Shaping a Minibinder to the Surface of a PIN Domain Protein

The surface that the binder covered on its target, a PIN domain protein, was a hydrophobic patch on several helices, bordered by loops and charged side chains. The starting design was a minibinder of 63 residues. All structures and outcomes below were computed, and none was measured.

Target sequence: MPVANSRYLIDNNLFIAATKSGWTRSTDLLTYLLDGPFELIGDEALYFEYDKWAKILGAHDLFNYLARRVIINNPTEGEISKCTPFFETGFADIIHAATCLGVDAVLITNDNHFNEIKKSKLIEVWSITEAIKRLSPPINPP

Starting binder sequence: MTEKELSEKQKKLAKEAFDMYKEMEAEGKLSESLASLLEKFIEKNIEENPDDEEIQEFLKRRR

Computed backbone of the complex, before any changes:
């Protein structure tokens, strides 16, 4: 197993997918990322979004675990500027992409807003399905 | 991309950044470092939002 990608940014749609419909493969992936030896990177906007979704979904325990594991590393102005051209909308998505650029993290998301930056190879973007295929999380309830 | 389409994109992104600033500030969850980044992004893109009074007032208090 190559170890080249050990930093991940978990977009909100994985958090949502892991919680809203019971235990799914997204739940297996999220718990694997949280329990594993990976560096989980975020920005303050991502952390704020997690908090909002945790309240909507009633997922306070999962949010607390995520909050303890995710390291906040806001992007620089330069990184934001480099990412902005690839987005028509979604300023928060620009911040998440710029964060990944700054620390060489893989962005895990199903959000189509990232399609152009993914094609550009400026950052590495994996869909939830791609992340499951590459990381092979065990099939387990916690 | 046309000049009008680029201007509309910049306007929309600046408004989104401003809305994020307001929401996070209102909940006491906006750090000084992120606030500075948002302010710079809004300033850089604001000439395309001359008629948004909330954004204009925001920039005046930052002078």
């Amino acid at each position: 197993m190559p170890v080249a990608n050990s930093r991940y940014l978990i977009d909100n749609n994985l958090f949502i997918a892991a919680t809203k419909s019971g235990w799914t493969r997204s739940t297996d992936l999220l718990t694997y990322l949280l329990d594993g030896p990976f560096e989980l990177i975020g920005d303050e906007a991502l952390y704020f979004e997690y908090d909002k979704w945790a309240k909507i979904l009633g997922a306070h325990d999962l949010f607390n675990y995520l909050a303890r594991r995710v390291i906040i590393n806001n992007p620089t102005e330069g990184e934001i500027s480099k990412c902005t051209p690839f987005f028509e909308t979604g300023f928060a998505d620009i911040i998440h992409a710029a964060t990944c650029l700054g620390v060489d993290a893989v962005l895990i998301t199903n959000d189509n807003h990232f399609n152009e930056i993914k094609k550009s190879k400026l950052i590495e973007v994996w869909s939830i399905t791609e992340a499951i295929k590459r990381l092979s999380p065990p099939i387990n309830p916690p | 991309m046309t000049e009008k389409e680029l201007s509309e994109k910049q306007k929309k992104l600046a408004k989104e950044a401003f809305d994020m600033y307001k929401e996070m500030e209102a909940e006491g969850k906006l750090s000084e470092s992120l606030a500075s980044l948002l302010e710079k992004f809004i300033e850089k893109n604001i000439e395309e939002n001359p008629d948004d009074e909330e954004i204009q007032e925001f920039l005046k208090r930052r002078r």

The binder's first helix placed Leu13, Ala17 and Met20 against target Phe91, while its Glu16 hydrogen-bonded to the adjoining loop. Binder Glu23, Met24, Glu27 and Lys29 gathered around target Phe48. From the second helix, Leu38 and Phe41 also met Phe91, and Leu37 lay along target Thr76, Glu77 and Ile80.

Each design added substitutions to the current lead, the best binder so far, and was compared with it. The starting design was the first to hold that place.

The first design combined Lys9Leu and Leu13Trp, and its predicted effect on binding was strongly unfavorable. Lys9 had hydrogen-bonded to the backbone of target Thr84 and Phe87, which a leucine side chain cannot do. Trp13 kept target Ile94 and reached Thr84 but left Thr89 and Phe91, suggesting that the ring was too large for the leucine's place.

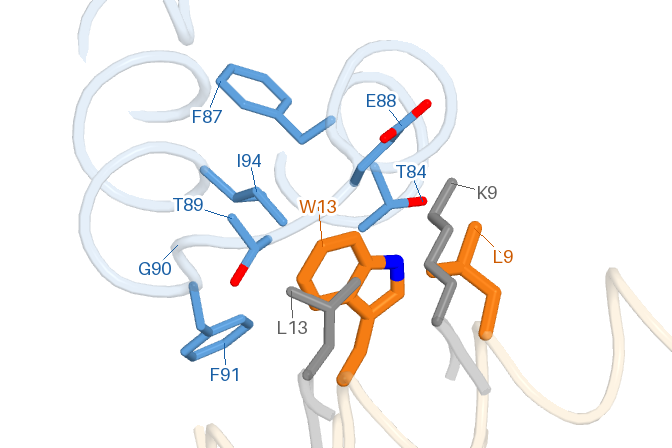
Leu13Trp and Lys9Leu near target Thr84, Phe87 and Phe91, with old side chains gray, new ones orange and target residues blue. Each close-up shows one of several predicted models, with close polar atoms joined by dashes; the text follows the consensus of the predictions, so the two can differ.

Glu16Leu with Glu23Lys seemed, in the prediction, to diminish affinity greatly. Leu16 still touched target Thr89 but gave up the glutamate's hydrogen bonds to that residue and to the backbone of Gly90 and Phe91. At position 23, a salt bridge with target Lys52 became a meeting of like charges. Either change could account for the loss.

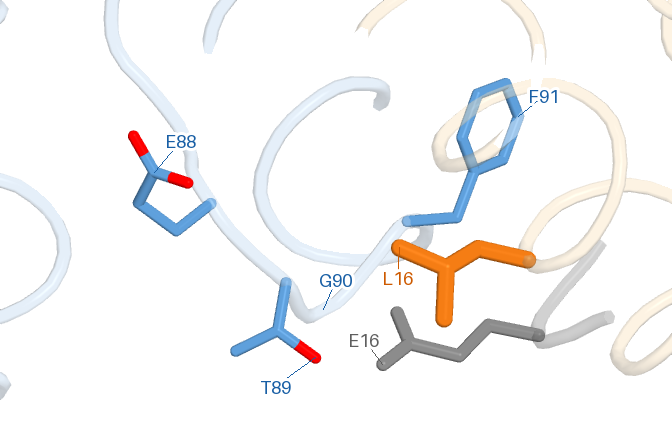
Glu16Leu beside target Thr89, Gly90 and Phe91.

With Met24Phe, Lys29Ala and Glu48Asp, predicted binding went down. Phe24 retained target Ala45 and Phe48 but lost Glu44, and Ala29 stayed against Phe48 without the salt bridge to target Asp51. Binder position 48 made no lasting contact in either form, so the cost probably arose at the other sites.

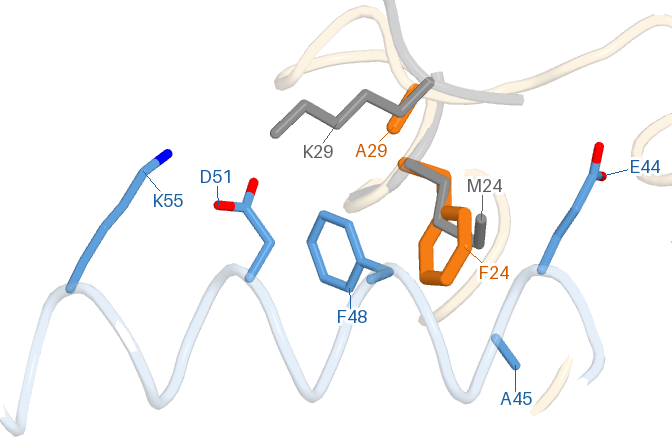
Met24Phe and Lys29Ala near target Glu44, Phe48 and Asp51.

Lys9Ala, Ala17Thr and Phe41Tyr together severely compromised predicted affinity. The binder could not be placed reliably, so its new contacts were unknown. Alanine removed the amine that had bonded to the target backbone, while the other substitutions added bulk and hydroxyl groups where nonpolar side chains had met target Phe91.

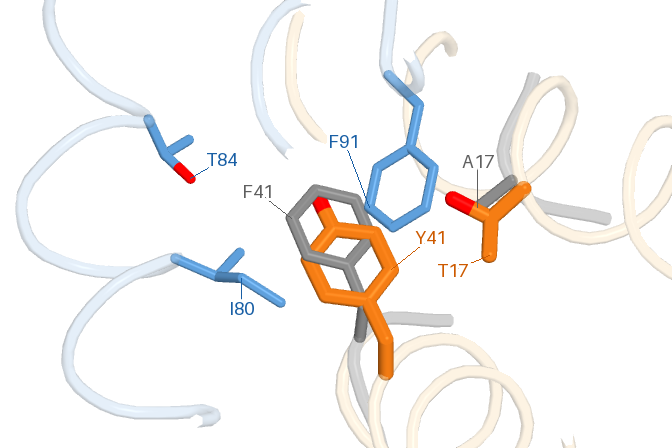
Phe41Tyr and Ala17Thr with target Ile80, Thr84 and Phe91.

For the design carrying Leu13Ala, Glu23Gln and Phe41Asn, computed affinity probably sank far below the current lead's. Its position on the target was uncertain. Shrinking Leu13 and Phe41 plausibly stripped hydrophobic cover from target Phe91, and neutral glutamine could not preserve the salt bridge to target Lys52.

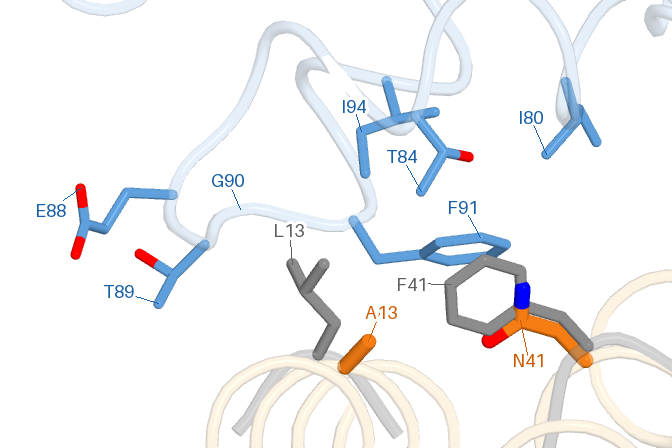
Leu13Ala and Phe41Asn around target Ile80, Phe91 and Ile94.

Leu13Met and Glu16Ile were evaluated together, and the prediction was strongly unfavorable. No dependable binding arrangement emerged. Methionine kept position 13 hydrophobic, but isoleucine lacked the carboxylate that had engaged target Thr89, Gly90 and Phe91. This made position 16 the likelier cause, although the pairing could not prove it.

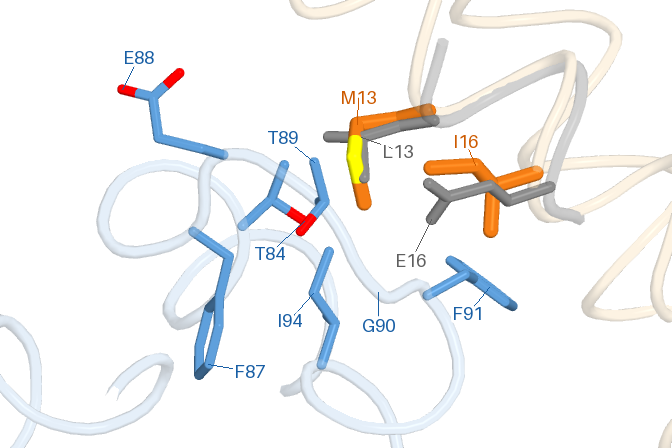
Leu13Met and Glu16Ile by target Thr89, Gly90, Phe91 and Ile94.

Gln10Leu, Lys29Gln and Lys40Ala appeared to enhance modelled affinity. Gln29 remained against target Phe48 and replaced the salt bridge to Asp51 with a hydrogen bond, while removing a positive charge near target Lys55. Leu10 grazed target Thr84, which binder Phe41 now also contacted, and Ala40 surrendered a salt bridge to target Glu77. Relief of repulsion may have helped, but no substitution was tested alone. All three were carried forward as the current lead.

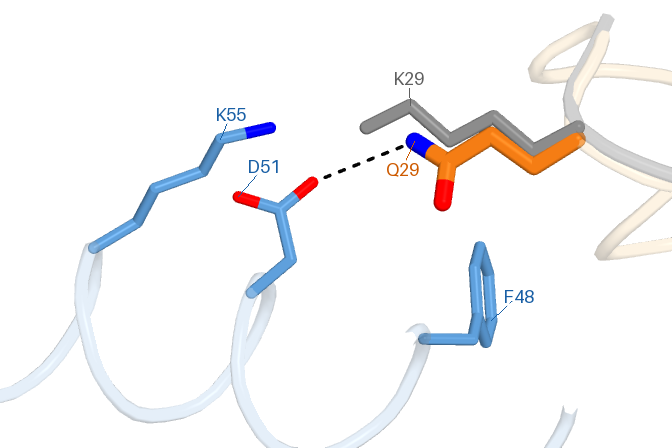
Lys29Gln among target Phe48, Asp51 and Lys55.

On introducing Ala17Gly, Ser31Glu and Leu37Glu, predicted binding dropped steeply. The binder shifted, and none of these positions kept a stable contact. Glycine removed the methyl group against target Phe91 and may have loosened the helix. Glutamates replaced a serine bonded to target Glu44 and a leucine lying on target Glu77, so charge repulsion was a likely contributor.

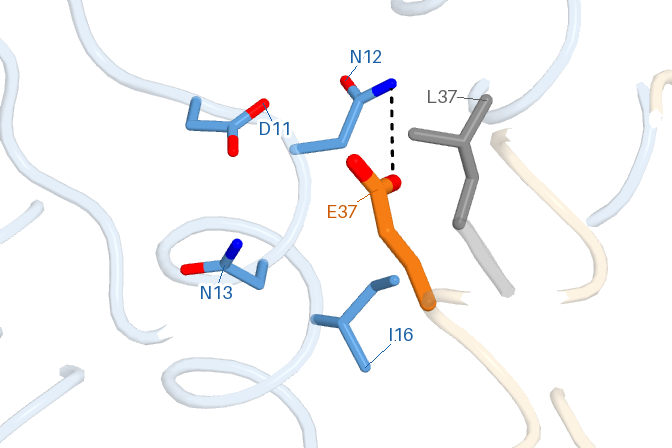
Leu37Glu, with the old binder laid onto the new pose, near target Asp11, Asn12, Asn13 and Ile16.

The combination of Glu16Arg, Ala17Gly and Gln29Ile was predicted to compromise affinity badly. The modelled complex was too uncertain to read. Arginine put a positive donor where an acceptor had faced the target backbone, glycine again withdrew packing from target Phe91, and isoleucine could not hydrogen-bond to target Asp51.

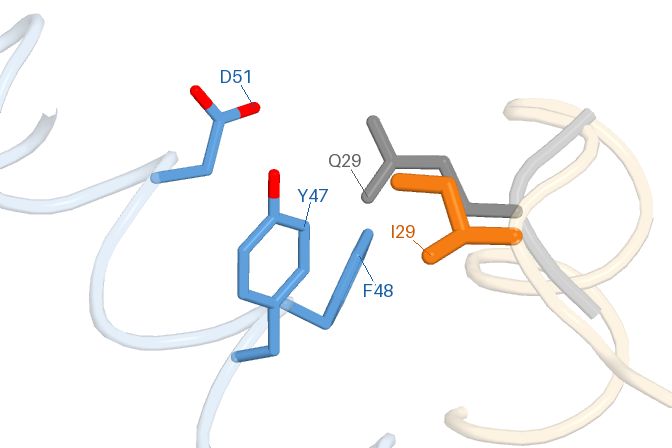
Gln29Ile beside target Tyr47, Phe48 and Asp51.

With Leu37Tyr and Leu38Phe, expected affinity probably fell below that of the current lead. Tyr37 left target Thr76 and lay on Glu77, Ile80 and Phe91, while Phe38 kept the contact with Phe91. Binder Met20 lost that same residue and binder Leu34 lost target Glu44, suggesting that the larger rings displaced their neighbors.

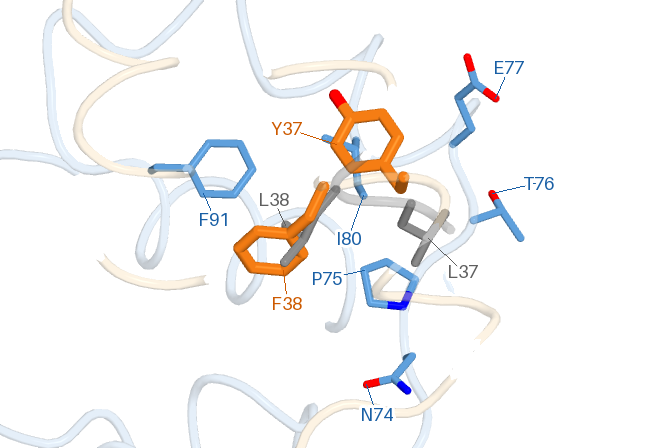
Leu37Tyr and Leu38Phe near target Thr76, Glu77, Ile80 and Phe91.

For Glu16Arg, Glu27Arg and Leu37Phe, the computed verdict was strongly unfavorable. No trustworthy placement was found. Beyond the loss of the Glu16 carboxylate, the design put a positive charge by target Phe48, in a region holding target Lys52 and Lys55, and enlarged the side chain facing target Thr76 and Glu77. Their separate effects remained unresolved.

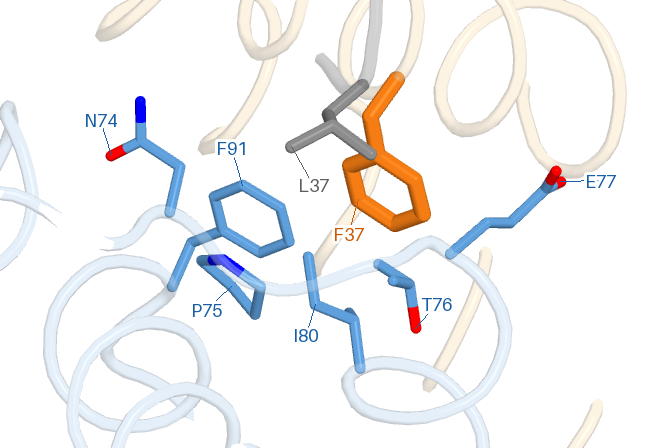
Leu37Phe with target Thr76, Glu77, Ile80 and Phe91.

Leu30Val with Phe41Arg seemed to weaken predicted affinity sharply. The binder's location again became uncertain. Leu30, in the binder's loop, had only brushed target Glu44, whereas Phe41 had rested on target Ile80, Thr84 and Phe91. Putting a charge on that largely nonpolar surface was the more plausible cause.

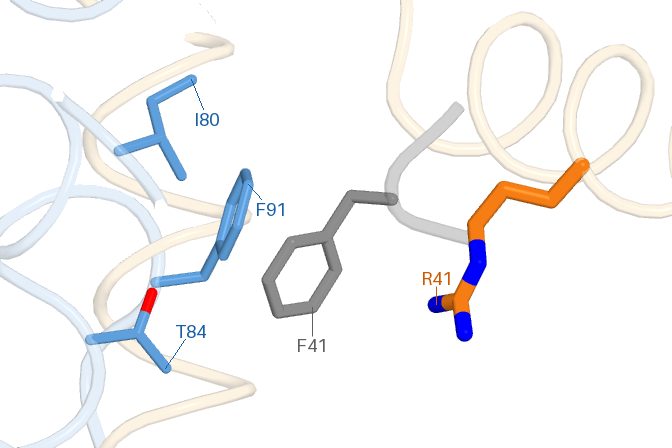
Phe41Arg, with the variant laid onto the earlier design's pose, near target Ile80, Thr84 and Phe91.

When Leu13Val, Leu37Ala and Phe41Asp were combined, modelled binding declined greatly. No reliable complex was obtained. Each substitution shortened a hydrophobic side chain that had touched the target, and aspartate also brought charge to the site facing target Phe91. Much of the central packing was presumably lost.

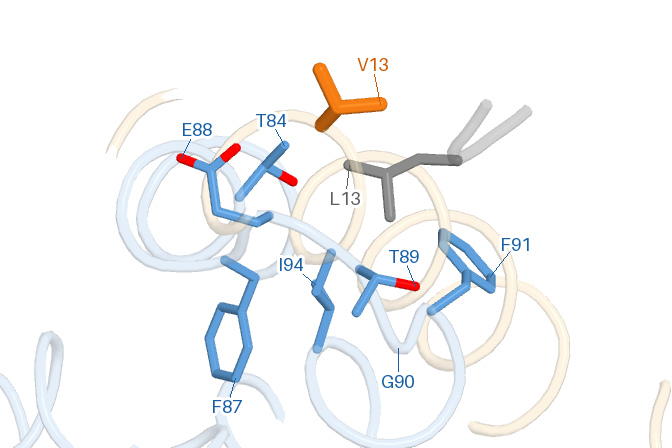
Leu13Val, with the variant laid onto the earlier design's pose, near target Thr89, Phe91 and Ile94.

Glu23Tyr, Leu37Met and Ala40His jointly reduced predicted affinity. Tyr23 lost the salt bridge to target Lys52 and scarcely reached Phe48. Met37 exchanged target Thr76 for Ile80, and binder Phe41 lost target Thr84. His40 gained a hydrogen bond to target Glu77, but this apparently did not offset the losses.

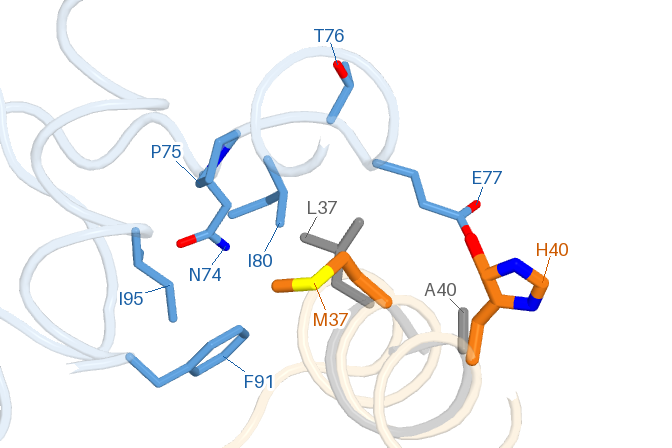
Leu37Met and Ala40His near target Thr76, Glu77 and Ile80.

The design with Leu10His, Met24Ile and Leu37Lys probably lay far below the current lead in computed affinity. His10 made no persistent contact, and the shorter, branched Ile24 kept target Phe48 but lost Glu44 and Ala45. Lys37 moved to target Pro75 and formed no salt bridge with nearby Glu77, so opposite charge alone evidently did not secure a pairing.

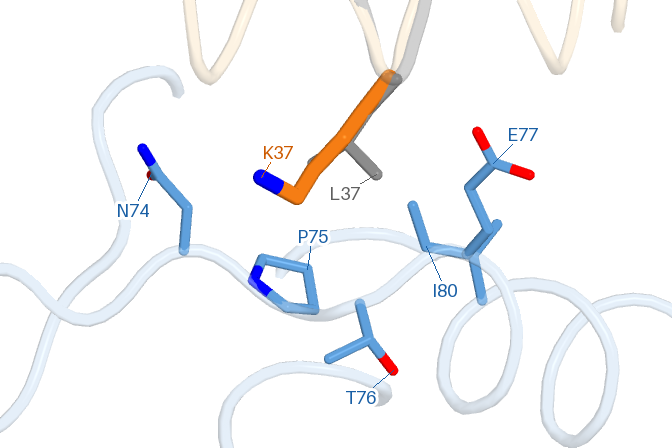
Leu37Lys beside target Pro75, Thr76 and Glu77.

Met24Phe, Gln29Lys and Leu34Ile were assessed as a set, and the prediction was unfavorable. Phe24 and Ile34 kept their predecessors' partners, and Lys29 restored the salt bridge to target Asp51. Elsewhere, binder Ser31 lost its backbone hydrogen bond to target Glu44 and binder Met20 left target Ala45, although binder Ser33 gained a bond to target Asn74. These mixed changes did not clearly explain the result.

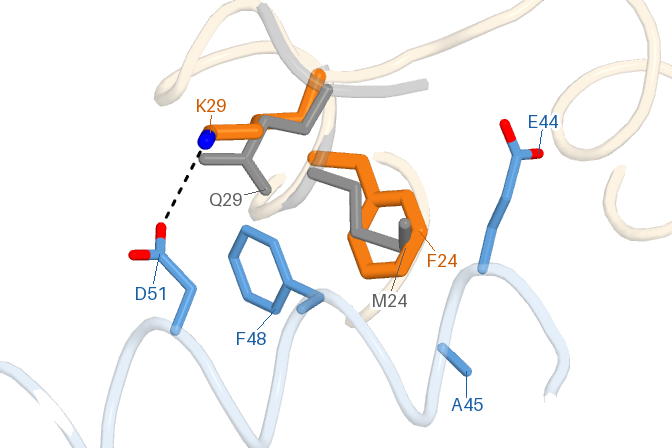
Met24Phe and Gln29Lys with target Glu44, Ala45, Phe48 and Asp51.

Lys12Arg with Ile46Arg appeared to strengthen predicted affinity. In the current lead, Lys12 had no consistent partner, whereas Arg12 formed a salt bridge with target Glu88 and hydrogen-bonded to its backbone. Arginine's broad guanidinium group suits such combined interactions. Position 46 stayed clear of the target, making Arg12 the likelier source of the gain, though it was not isolated. Both substitutions entered the current lead.

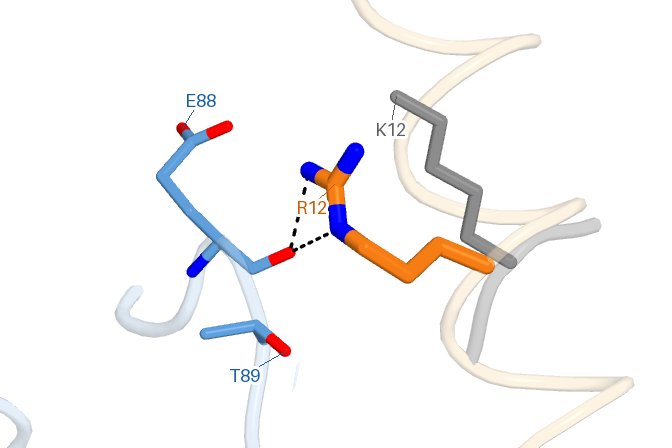
Lys12Arg beside target Glu88 and Thr89.

With Gln29Glu and Leu37Phe, expected binding went down sharply. Glu29 stayed on target Phe48 but exchanged a hydrogen bond to Asp51 for a nearby like charge. Phe37 moved from target Pro75 and Thr76 toward Phe91, and binder Phe41 lost target Thr84. Repulsion and disturbed packing may both have contributed.

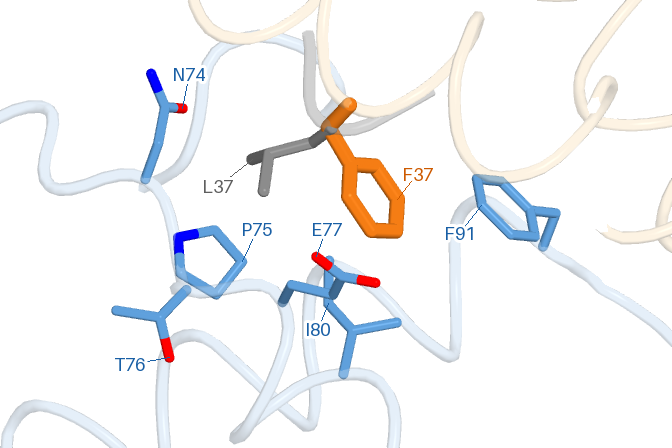
Leu37Phe near target Pro75, Thr76, Glu77 and Phe91.

The best design overall carried Gln10Leu, Lys12Arg, Lys29Gln, Lys40Ala and Ile46Arg. Its interface was modelled with confidence, and its predicted binding was far better than that of the starting design.

Final binder sequence: MTEKELSEKLKRLAKEAFDMYKEMEAEGQLSESLASLLEAFIEKNREENPDDEEIQEFLKRRR

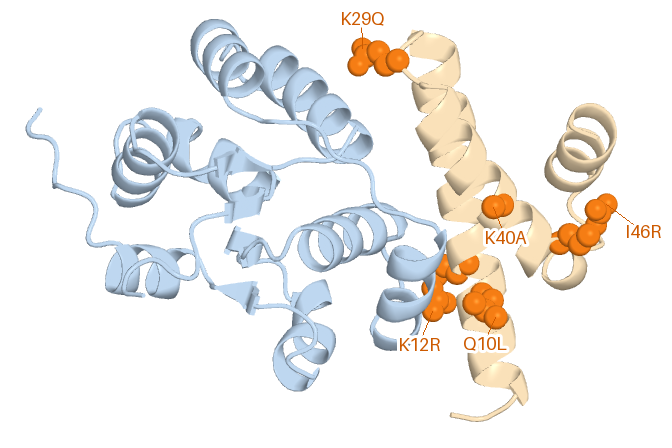
The whole final complex, with the target pale blue, the binder pale orange and side chains that differ from the start as orange spheres.

The predictions favored a closely fitted hydrophobic center, with binder Leu13, Ala17, Met20, Leu38 and Phe41 around target Phe91. Flexible Met24 suited the surface from target Glu44 to Phe48, and medium-sized Leu37 suited Pro75, Thr76, Glu77 and Ile80. Every design that replaced binder residue 13, 16, 37 or 41 was predicted to bind less well, although other substitutions always accompanied the change.

Around that center, they favored polar groups matched to specific partners. These were binder Lys9 and Arg12 for the target loop around Glu88, Glu16 for Thr89 and the following backbone, Glu23 for Lys52, neutral Gln29 for Asp51, and Ser31 for Glu44. A small alanine sufficed at binder position 40. The predictions argued against larger rings, shortened side chains or buried charges in the center, against losing the Glu16 carboxylate, and against like charges facing target Glu44, Asp51, Lys52 or Glu77.